Minibinder designs against a Streptomyces MGMT family protein

The target was an MGMT family protein from an unclassified Streptomyces, and the sequence used may represent only one of its domains. The binding site combined a partly hydrophobic stretch near the N terminus with more polar helix and loop surfaces further along the chain.

Target sequence: MNYPVFNWNVLSGLAKQLNGTRKDWTELHTLLGAVPAGRWTTYGDVAAVIGSHAVPVGSHLSTCGQCPSPWRVLNAAGRVSNGFQWAGHTRTDTPAEILGTEGVYFNGAVADADKRLGPDALRQLLNV

The starting binder had 64 residues, arranged as three helices with connecting loops.

Starting sequence: MSDEEILEYAIERVEEAKAAGKLLEHFGDPDDILSDLKSMLSAVREGREDYDKDVVEYLRRKLN

Co-folded model of the target and the binder:
Amino acid sequence: MNYPVFNWNVLSGLAKQLNGTRKDWTELHTLLGAVPAGRWTTYGDVAAVIGSHAVPVGSHLSTCGQCPSPWRVLNAAGRVSNGFQWAGHTRTDTPAEILGTEGVYFNGAVADADKRLGPDALRQLLNV
Amino acid sequence: MSDEEILEYAIERVEEAKAAGKLLEHFGDPDDILSDLKSMLSAVREGREDYDKDVVEYLRRKLN
Repeated sequence: MNYPVFNWNVLSGLAKQLNGTRKDWTELHTLLGAVPAGRWTTYGDVAAVIGSHAVPVGSHLSTCGQCPSPWRVLNAAGRVSNGFQWAGHTRTDTPAEILGTEGVYFNGAVADADKRLGPDALRQLLNV
Repeated sequence: MSDEEILEYAIERVEEAKAAGKLLEHFGDPDDILSDLKSMLSAVREGREDYDKDVVEYLRRKLN
């Protein structure tokens, strides 16, 4: 069996496939509005609750000015995503700085794991 | 290739690209791509049907 090279085009296409065509993000906005100060979650944790993938959740957060508290959503490693940006590009503070003021401290680049809300905790916030 | 083998192969290739510094954030955060693939792999291994089969089929076409 030949194992073709997993090249740039395959990776780009995978990201496109994960992004999909979702248009209604109301459930995401409701969920993020419920995440309290002093806690954080991941794109994947959110995606598990709303029936999506981490990749499109991250993409939407970087461009949507209606998303509450985008700084409370970190990548799967518990780090601020390298792709993080404020929608509208009007802020210079970082998620780590804001989380620190909320009582979430980082060990190096990794947020305090005890403050993470996983999918079950997120579902409890929504009463689902 | 089975759905499991396809997902295992893709995860290994993305991990290799990440370690070599060849992933660009323009395609999404590498840790989130891996998280999405690993979530689908867990579903397959557990016998669940709630994983994105369109993603697996895309990979199957590209890996043949």

All structures and binding outcomes here were computed, and none was measured. Each design was made from, and compared with, the best design up to that point, called the parent. Replacements always refer to binder positions.

Design 1. F27W+D29E+S35Y+L37F had a strongly negative predicted effect, and the binder could no longer be placed reliably. In the parent, binder F27 lay against target W8, L11 and S12, and binder L37 against target L14. Binder D29 hydrogen-bonded to target N75 and S81, while binder S35 only grazed target A76. Every replacement added bulk, so crowding was a plausible cause, though no single change could be blamed.

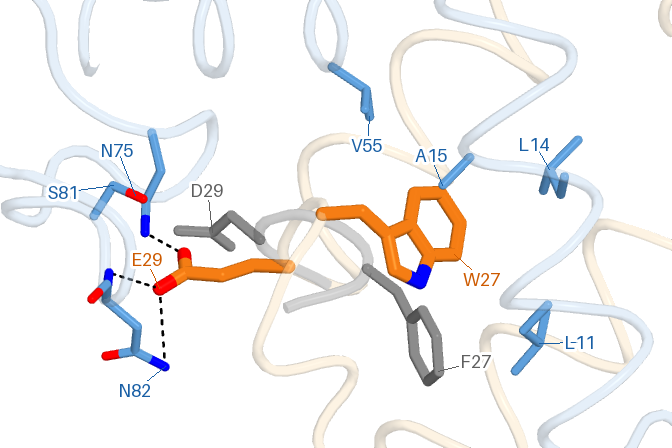
F27W and D29E near target L11, L14, A15, N75 and S81, with old side chains in gray, new ones in orange and target residues in blue. In every panel, a dashed line is a polar contact in that particular model; the discussion ignores those that don't recur across predictions.

Design 2. For E25H+D32L the predicted effect was strongly negative, with no dependable binding arrangement. Binder E25 had made a hydrogen bond to target N82, and binder D32 had rested against target Y43 and A54. Both carboxylates were removed, and leucine cannot hydrogen-bond through its side chain, so the pair may have suited this fairly polar region less well.

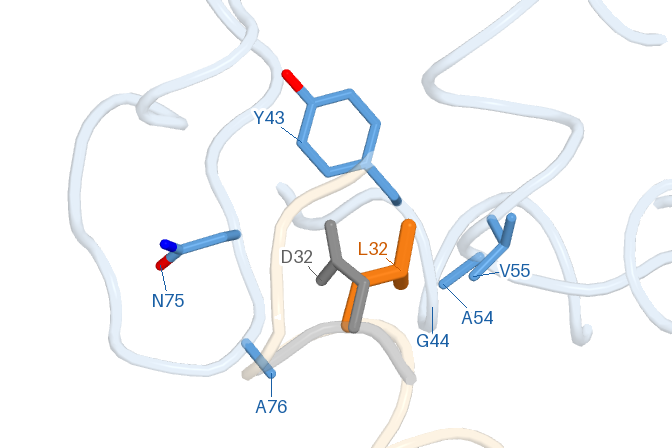
D32L overlaid on the parent's pose, near target Y43, A54, V55 and N75.

Design 3. D54L+L63I gave a strongly negative predicted effect and left the binder's position uncertain. Both sites were in the third helix, where binder D54 had brushed target Q17 and binder L63 had contacted target P4. Losing a surface charge or introducing the less helix-friendly isoleucine might have mattered, but these modest contacts did not explain so large a drop.

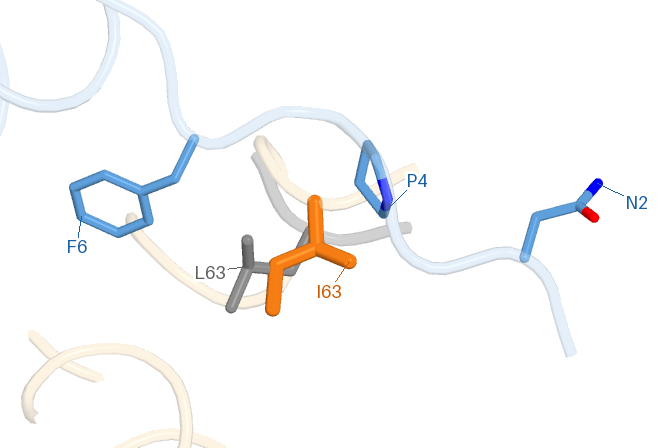
L63I overlaid on the parent's pose, beside target N2, P4 and F6.

Design 4. R13G was tested alone, and its predicted effect was strongly negative. Binder R13 had lain against the ring of target F6, and without it no trustworthy complex emerged. Glycine offers no side chain to cover a ring and also makes a helix more flexible. In this parent, the arginine's contact may have helped hold the first helix on the target.

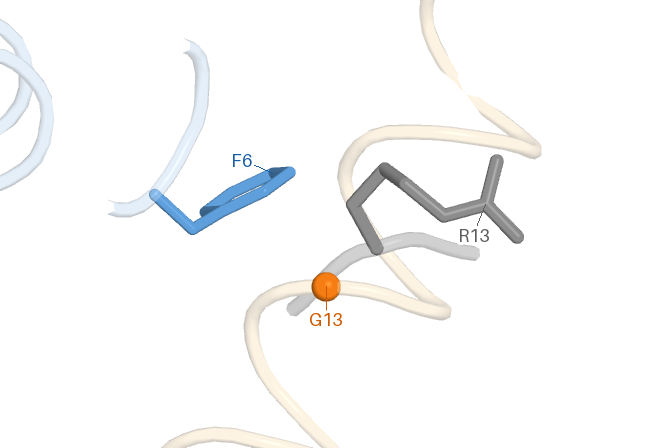
R13G beside target F6.

Design 5. The predicted effect of D32T+L59A+K62R+L63R was strongly negative, and the docking became unreliable. In the parent's third helix, L59 met target F6 and L14, K62 met target V10, and L63 met target P4. Shrinking one leucine and making the other charged probably weakened this hydrophobic face. Binder D32, next to target Y43 and A54, changed as well, so the cause could not be isolated.

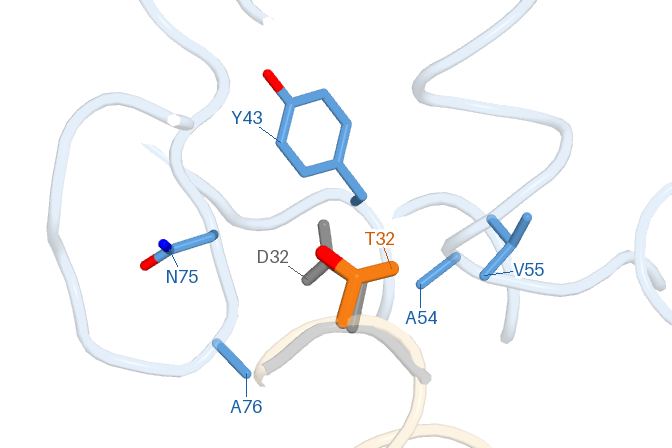
D32T overlaid on the parent's pose, near target Y43, A54, V55 and N75.

Design 6. A10L+L24A+D31N+Y58H was strongly negative in its predicted effect, yielding no well-defined complex. Binder A10 had sat against target F6 and binder L24 against target W8, while binder D31 only skimmed target N75, A76 and A77. Binder Y58 had covered target G13, L14 and Q17 and hydrogen-bonded to the backbone of target V10. The set may have crowded F6 while taking hydrophobic cover away from W8 and L14.

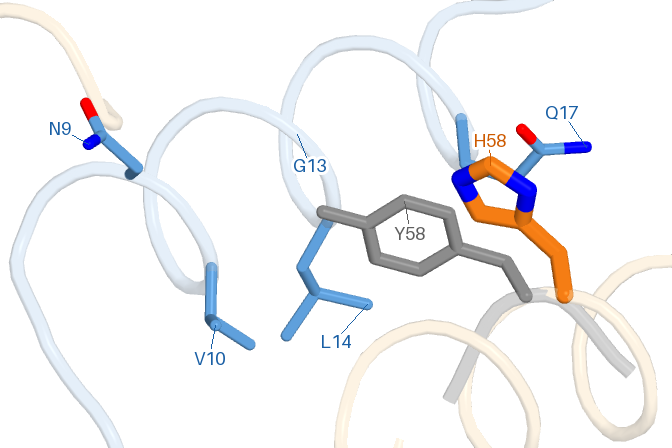
Y58H overlaid on the parent's pose, near target V10, G13, L14 and Q17.

Design 7. With Y9V+D29G+D36Q+M40T, the predicted effect was strongly negative and no credible pose remained. The replaced binder residues had supplied hydrogen bonds across the site: Y9 to the backbone of target P4, D29 to target N75 and S81, and D36 to the backbone of target A54 and V55. Binder M40 had been only marginally in contact with target L18 and H53. Disturbing several anchors at once could account for the result, without showing which ones were needed.

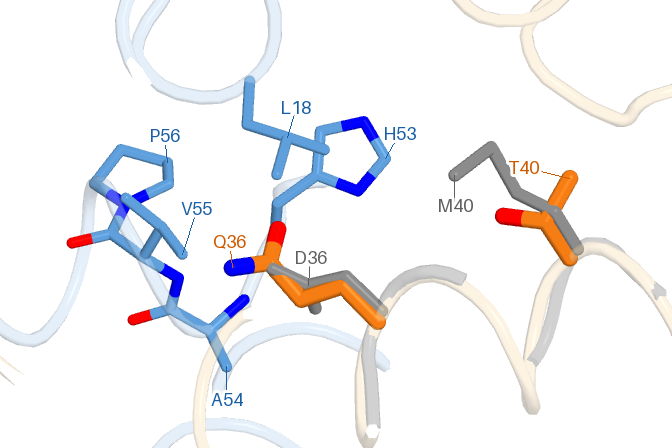
D36Q and M40T overlaid on the parent's pose, near target L18, H53, A54 and V55.

Design 8. R13N+D32F produced a strongly negative predicted effect, again without a reliable placement. Asparagine is shorter than binder R13 and would be expected to cover less of target F6. Phenylalanine put a large nonpolar ring where the small, charged binder D32 had met target Y43 and A54. Either change could have been responsible.

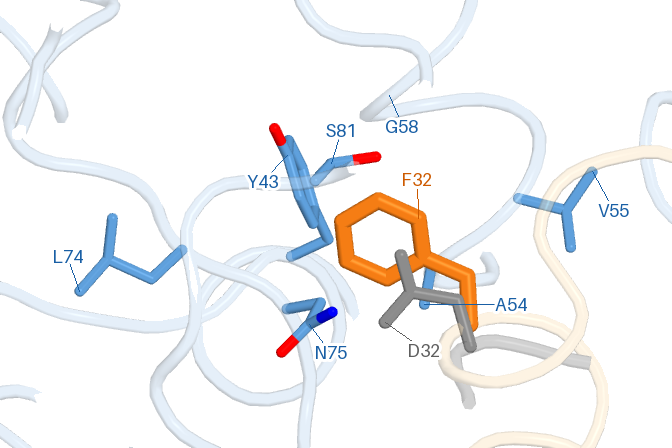
D32F overlaid on the parent's pose, near target Y43, A54, V55, N75 and S81.

Design 9. For D29P+D54E, the predicted effect was strongly negative, and the binding mode was unresolved. Proline could not reproduce the hydrogen bonds from binder D29 to target N75 and S81, and it would also constrain the loop. That seemed the likelier cause, since binder D54 kept its charge and had hardly reached target Q17, but the replacements were not tested separately.

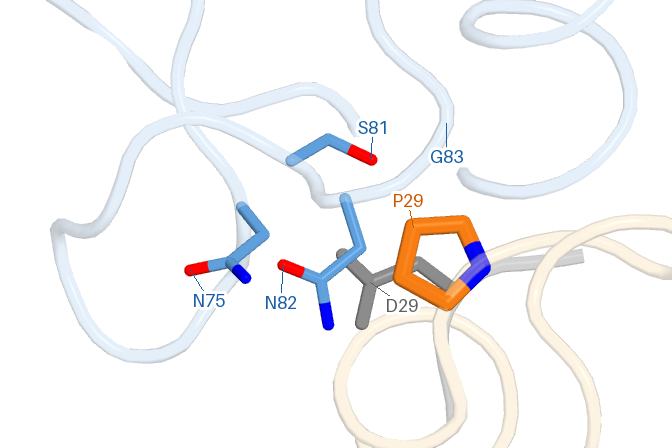
D29P overlaid on the parent's pose, near target N75, S81, N82 and G83.

Design 10. E25L+D36Y had a strongly negative predicted effect, with no convincing fit to the target. Leucine removed the group that had hydrogen-bonded from binder position 25 to target N82. Binder D36 had nestled among target L18, H53 and A54, bonding to the backbone of A54 and V55 at the start of a target helix. A small carboxylate suits the exposed amides at such a helix end, and tyrosine was probably a poor substitute.

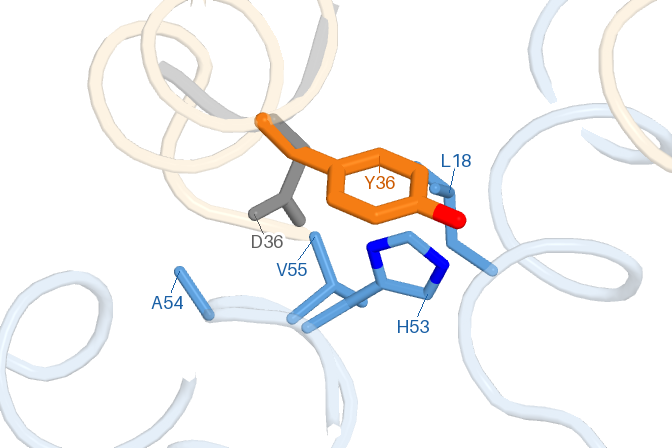
D36Y overlaid on the parent's pose, near target L18, H53, A54 and V55.

Design 11. The predicted effect of R13K+S35P was strongly negative, and the binder's location was in doubt. Lysine kept the charge of binder R13 but lacked its flat guanidinium group, which can stack on rings such as target F6. Binder S35 had little contact beyond a light touch on target A76, but proline there could have distorted the second helix next to binder D36. After this design, the starting sequence was still the parent.

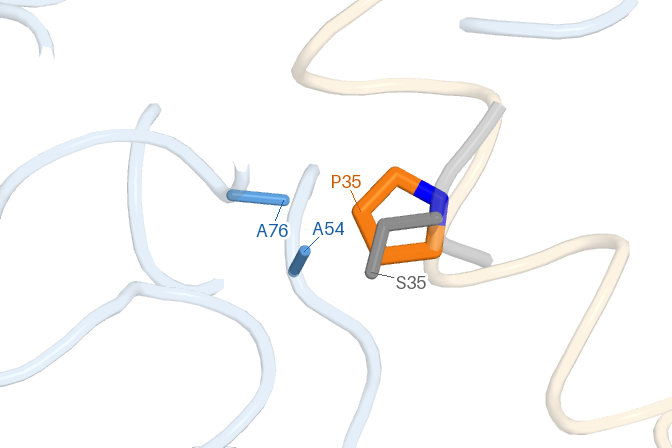
S35P near target A54 and A76.

Design 12. R13G+A17E+L23K+G28A had a positive predicted effect and became the parent. Binder G13 retained only slight contact with target F6, but binder E17 reached target F6 and L11, where alanine had made no steady contact. Binder K23 gave up the leucine's contact with target L11 and grazed target W8, and binder A28 lightly met target A15.

The surrounding contacts also shifted. Binder V14 and L24 gained target L11, and binder F27 traded target W8 for N19, while binder A10 eased away from target F6 and binder E25 from target N82. Because R13G alone had been strongly negative, its companions evidently compensated, perhaps partly through E17 covering F6. None of them could be credited individually.

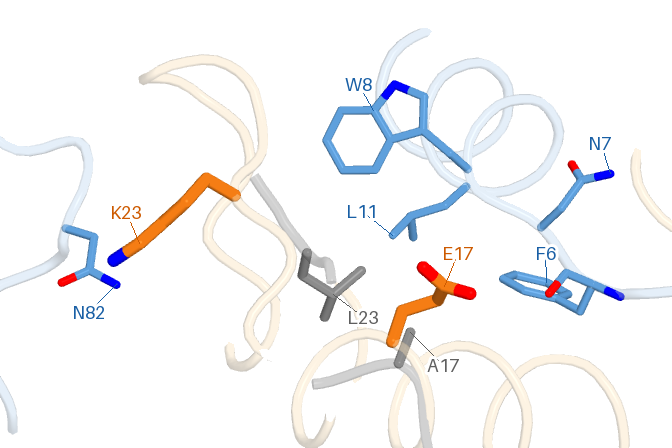
A17E and L23K near target F6, N7, W8, L11 and N82.

Design 13. A10L, on its own, had a strongly negative predicted effect. The leucine made firmer contact with target F6 than the alanine had. However, binder I33 lost target L18, and binder Y58 lost both its contact with target L14 and its hydrogen bond to the backbone of target V10. The larger side chain appeared to act as a wedge, gaining a local contact while displacing the other helices.

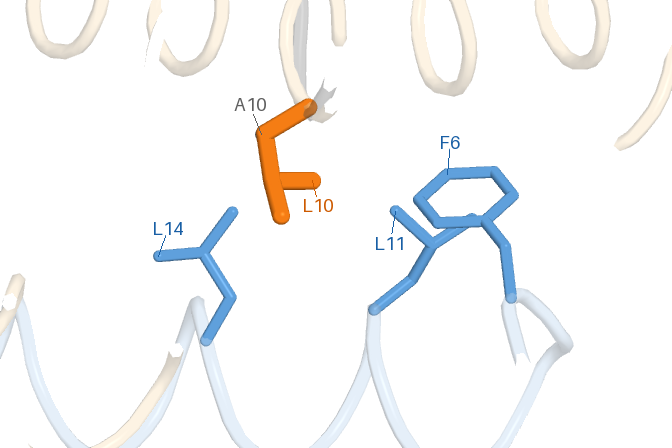
A10L near target F6, L11 and L14.

Design 14. For G13E+D54N, the predicted effect was plainly negative. Binder E13 restored side-chain contact with target F6, and binder N54 stayed as peripheral to target Q17 as the aspartate had been. Binder Y9 gained target V5 and F6 and binder L59 gained F6, whereas binder V14 lost it. The contacts did not explain the decline, although a carboxylate beside an aromatic ring or the charge lost at position 54 may have contributed.

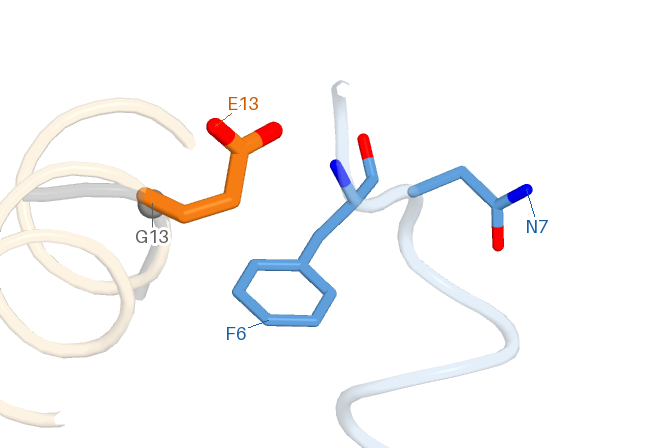
G13E beside target F6 and N7.

Design 15. K22R gave a positive predicted effect and was carried forward. This binder loop position lay against target W8 both before and after the replacement. Arginine kept the positive charge and offered a broad, flat group that may have suited the indole ring better. Elsewhere, binder D31 gained contact with target N75, and binder F27 lost target N19.

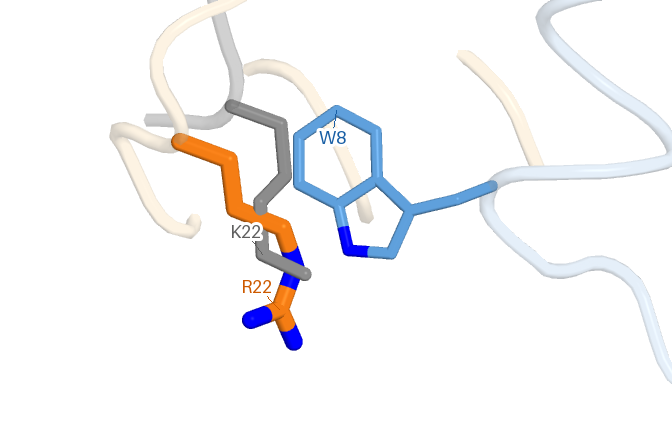
K22R beside target W8.

Design 16. The predicted effect of Y9A+Y58F was strongly positive, and both replacements were kept. Binder Y9 had touched target P4 and hydrogen-bonded to its backbone, whereas A9 lay against target V5 and F6. Binder F58 preserved the ring contacts with target G13, L14 and Q17 but could not bond to the backbone of target V10.

Binder I6 and A10 gained target F6, and binder E25 gained target A15. Binder V14 lost target F6, binder E17 lost target L11, and binder D29 lost a hydrogen bond to the backbone of target N82. The smaller residue at position 9 may have let the first helix settle closer around F6, though the two replacements' contributions were not separated. Neither tyrosine's hydrogen bond was essential in this combination.

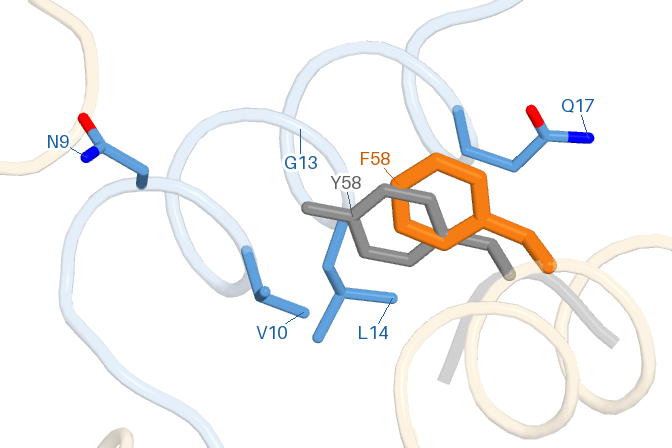
Y58F near target V10, G13, L14 and Q17.

Design 16 was the best overall, differing from the start by Y9A+R13G+A17E+K22R+L23K+G28A+Y58F. Its predicted binding was far better than the starting design's, and its interface was modelled with confidence.

Final sequence: MSDEEILEAAIEGVEEEKAAGRKLEHFADPDDILSDLKSMLSAVREGREDYDKDVVEFLRRKLN

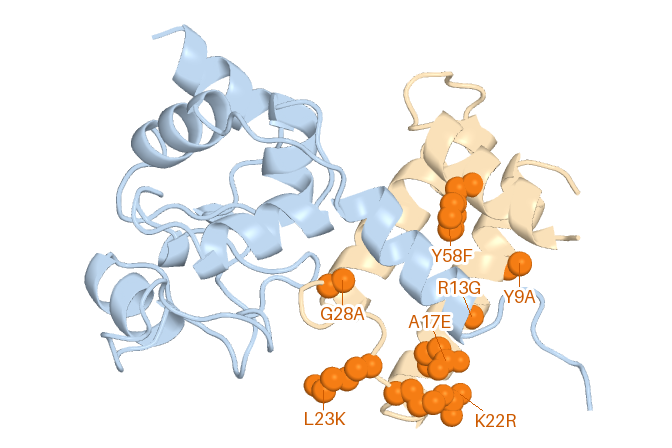
The whole final complex, with the target in pale blue, the binder in pale orange and the side chains that differ from the start as orange spheres.

The predictions favored a close hydrophobic fit around target F6, provided by binder I6, A9, A10, L59 and L63, with small side chains at positions 9 and 10. Along the target's first helix, nonpolar binder residues carried much of the interface: L24 on target W8 and L11, L37 and L59 on target L14, and I33 and V55 on target L18. They were joined by aromatic rings, with binder F58 over target G13, L14 and Q17 and binder F27 against target A15, K16, N19 and V55. Arginine was preferred to lysine at binder position 22, which lay beside target W8 when tested.

On the polar side, the favored design kept its acidic residues. Binder D36 bonded to the backbone of target A54 and V55, with binder D32 alongside. Binder D29 bonded to target S81, binder D52 to target H53, and binder E25 to target S12, also forming a salt bridge with target K16. Every design that replaced E25, D29, D32 or D36 fared much worse, although always with other changes present.

The predictions argued against extra bulk at binder position 10 and against removing R13 without compensating changes. Less directly, they disfavored proline within the second helix and stripping the leucines from the third. They rewarded a good fit across the whole site more than any added contact with target F6.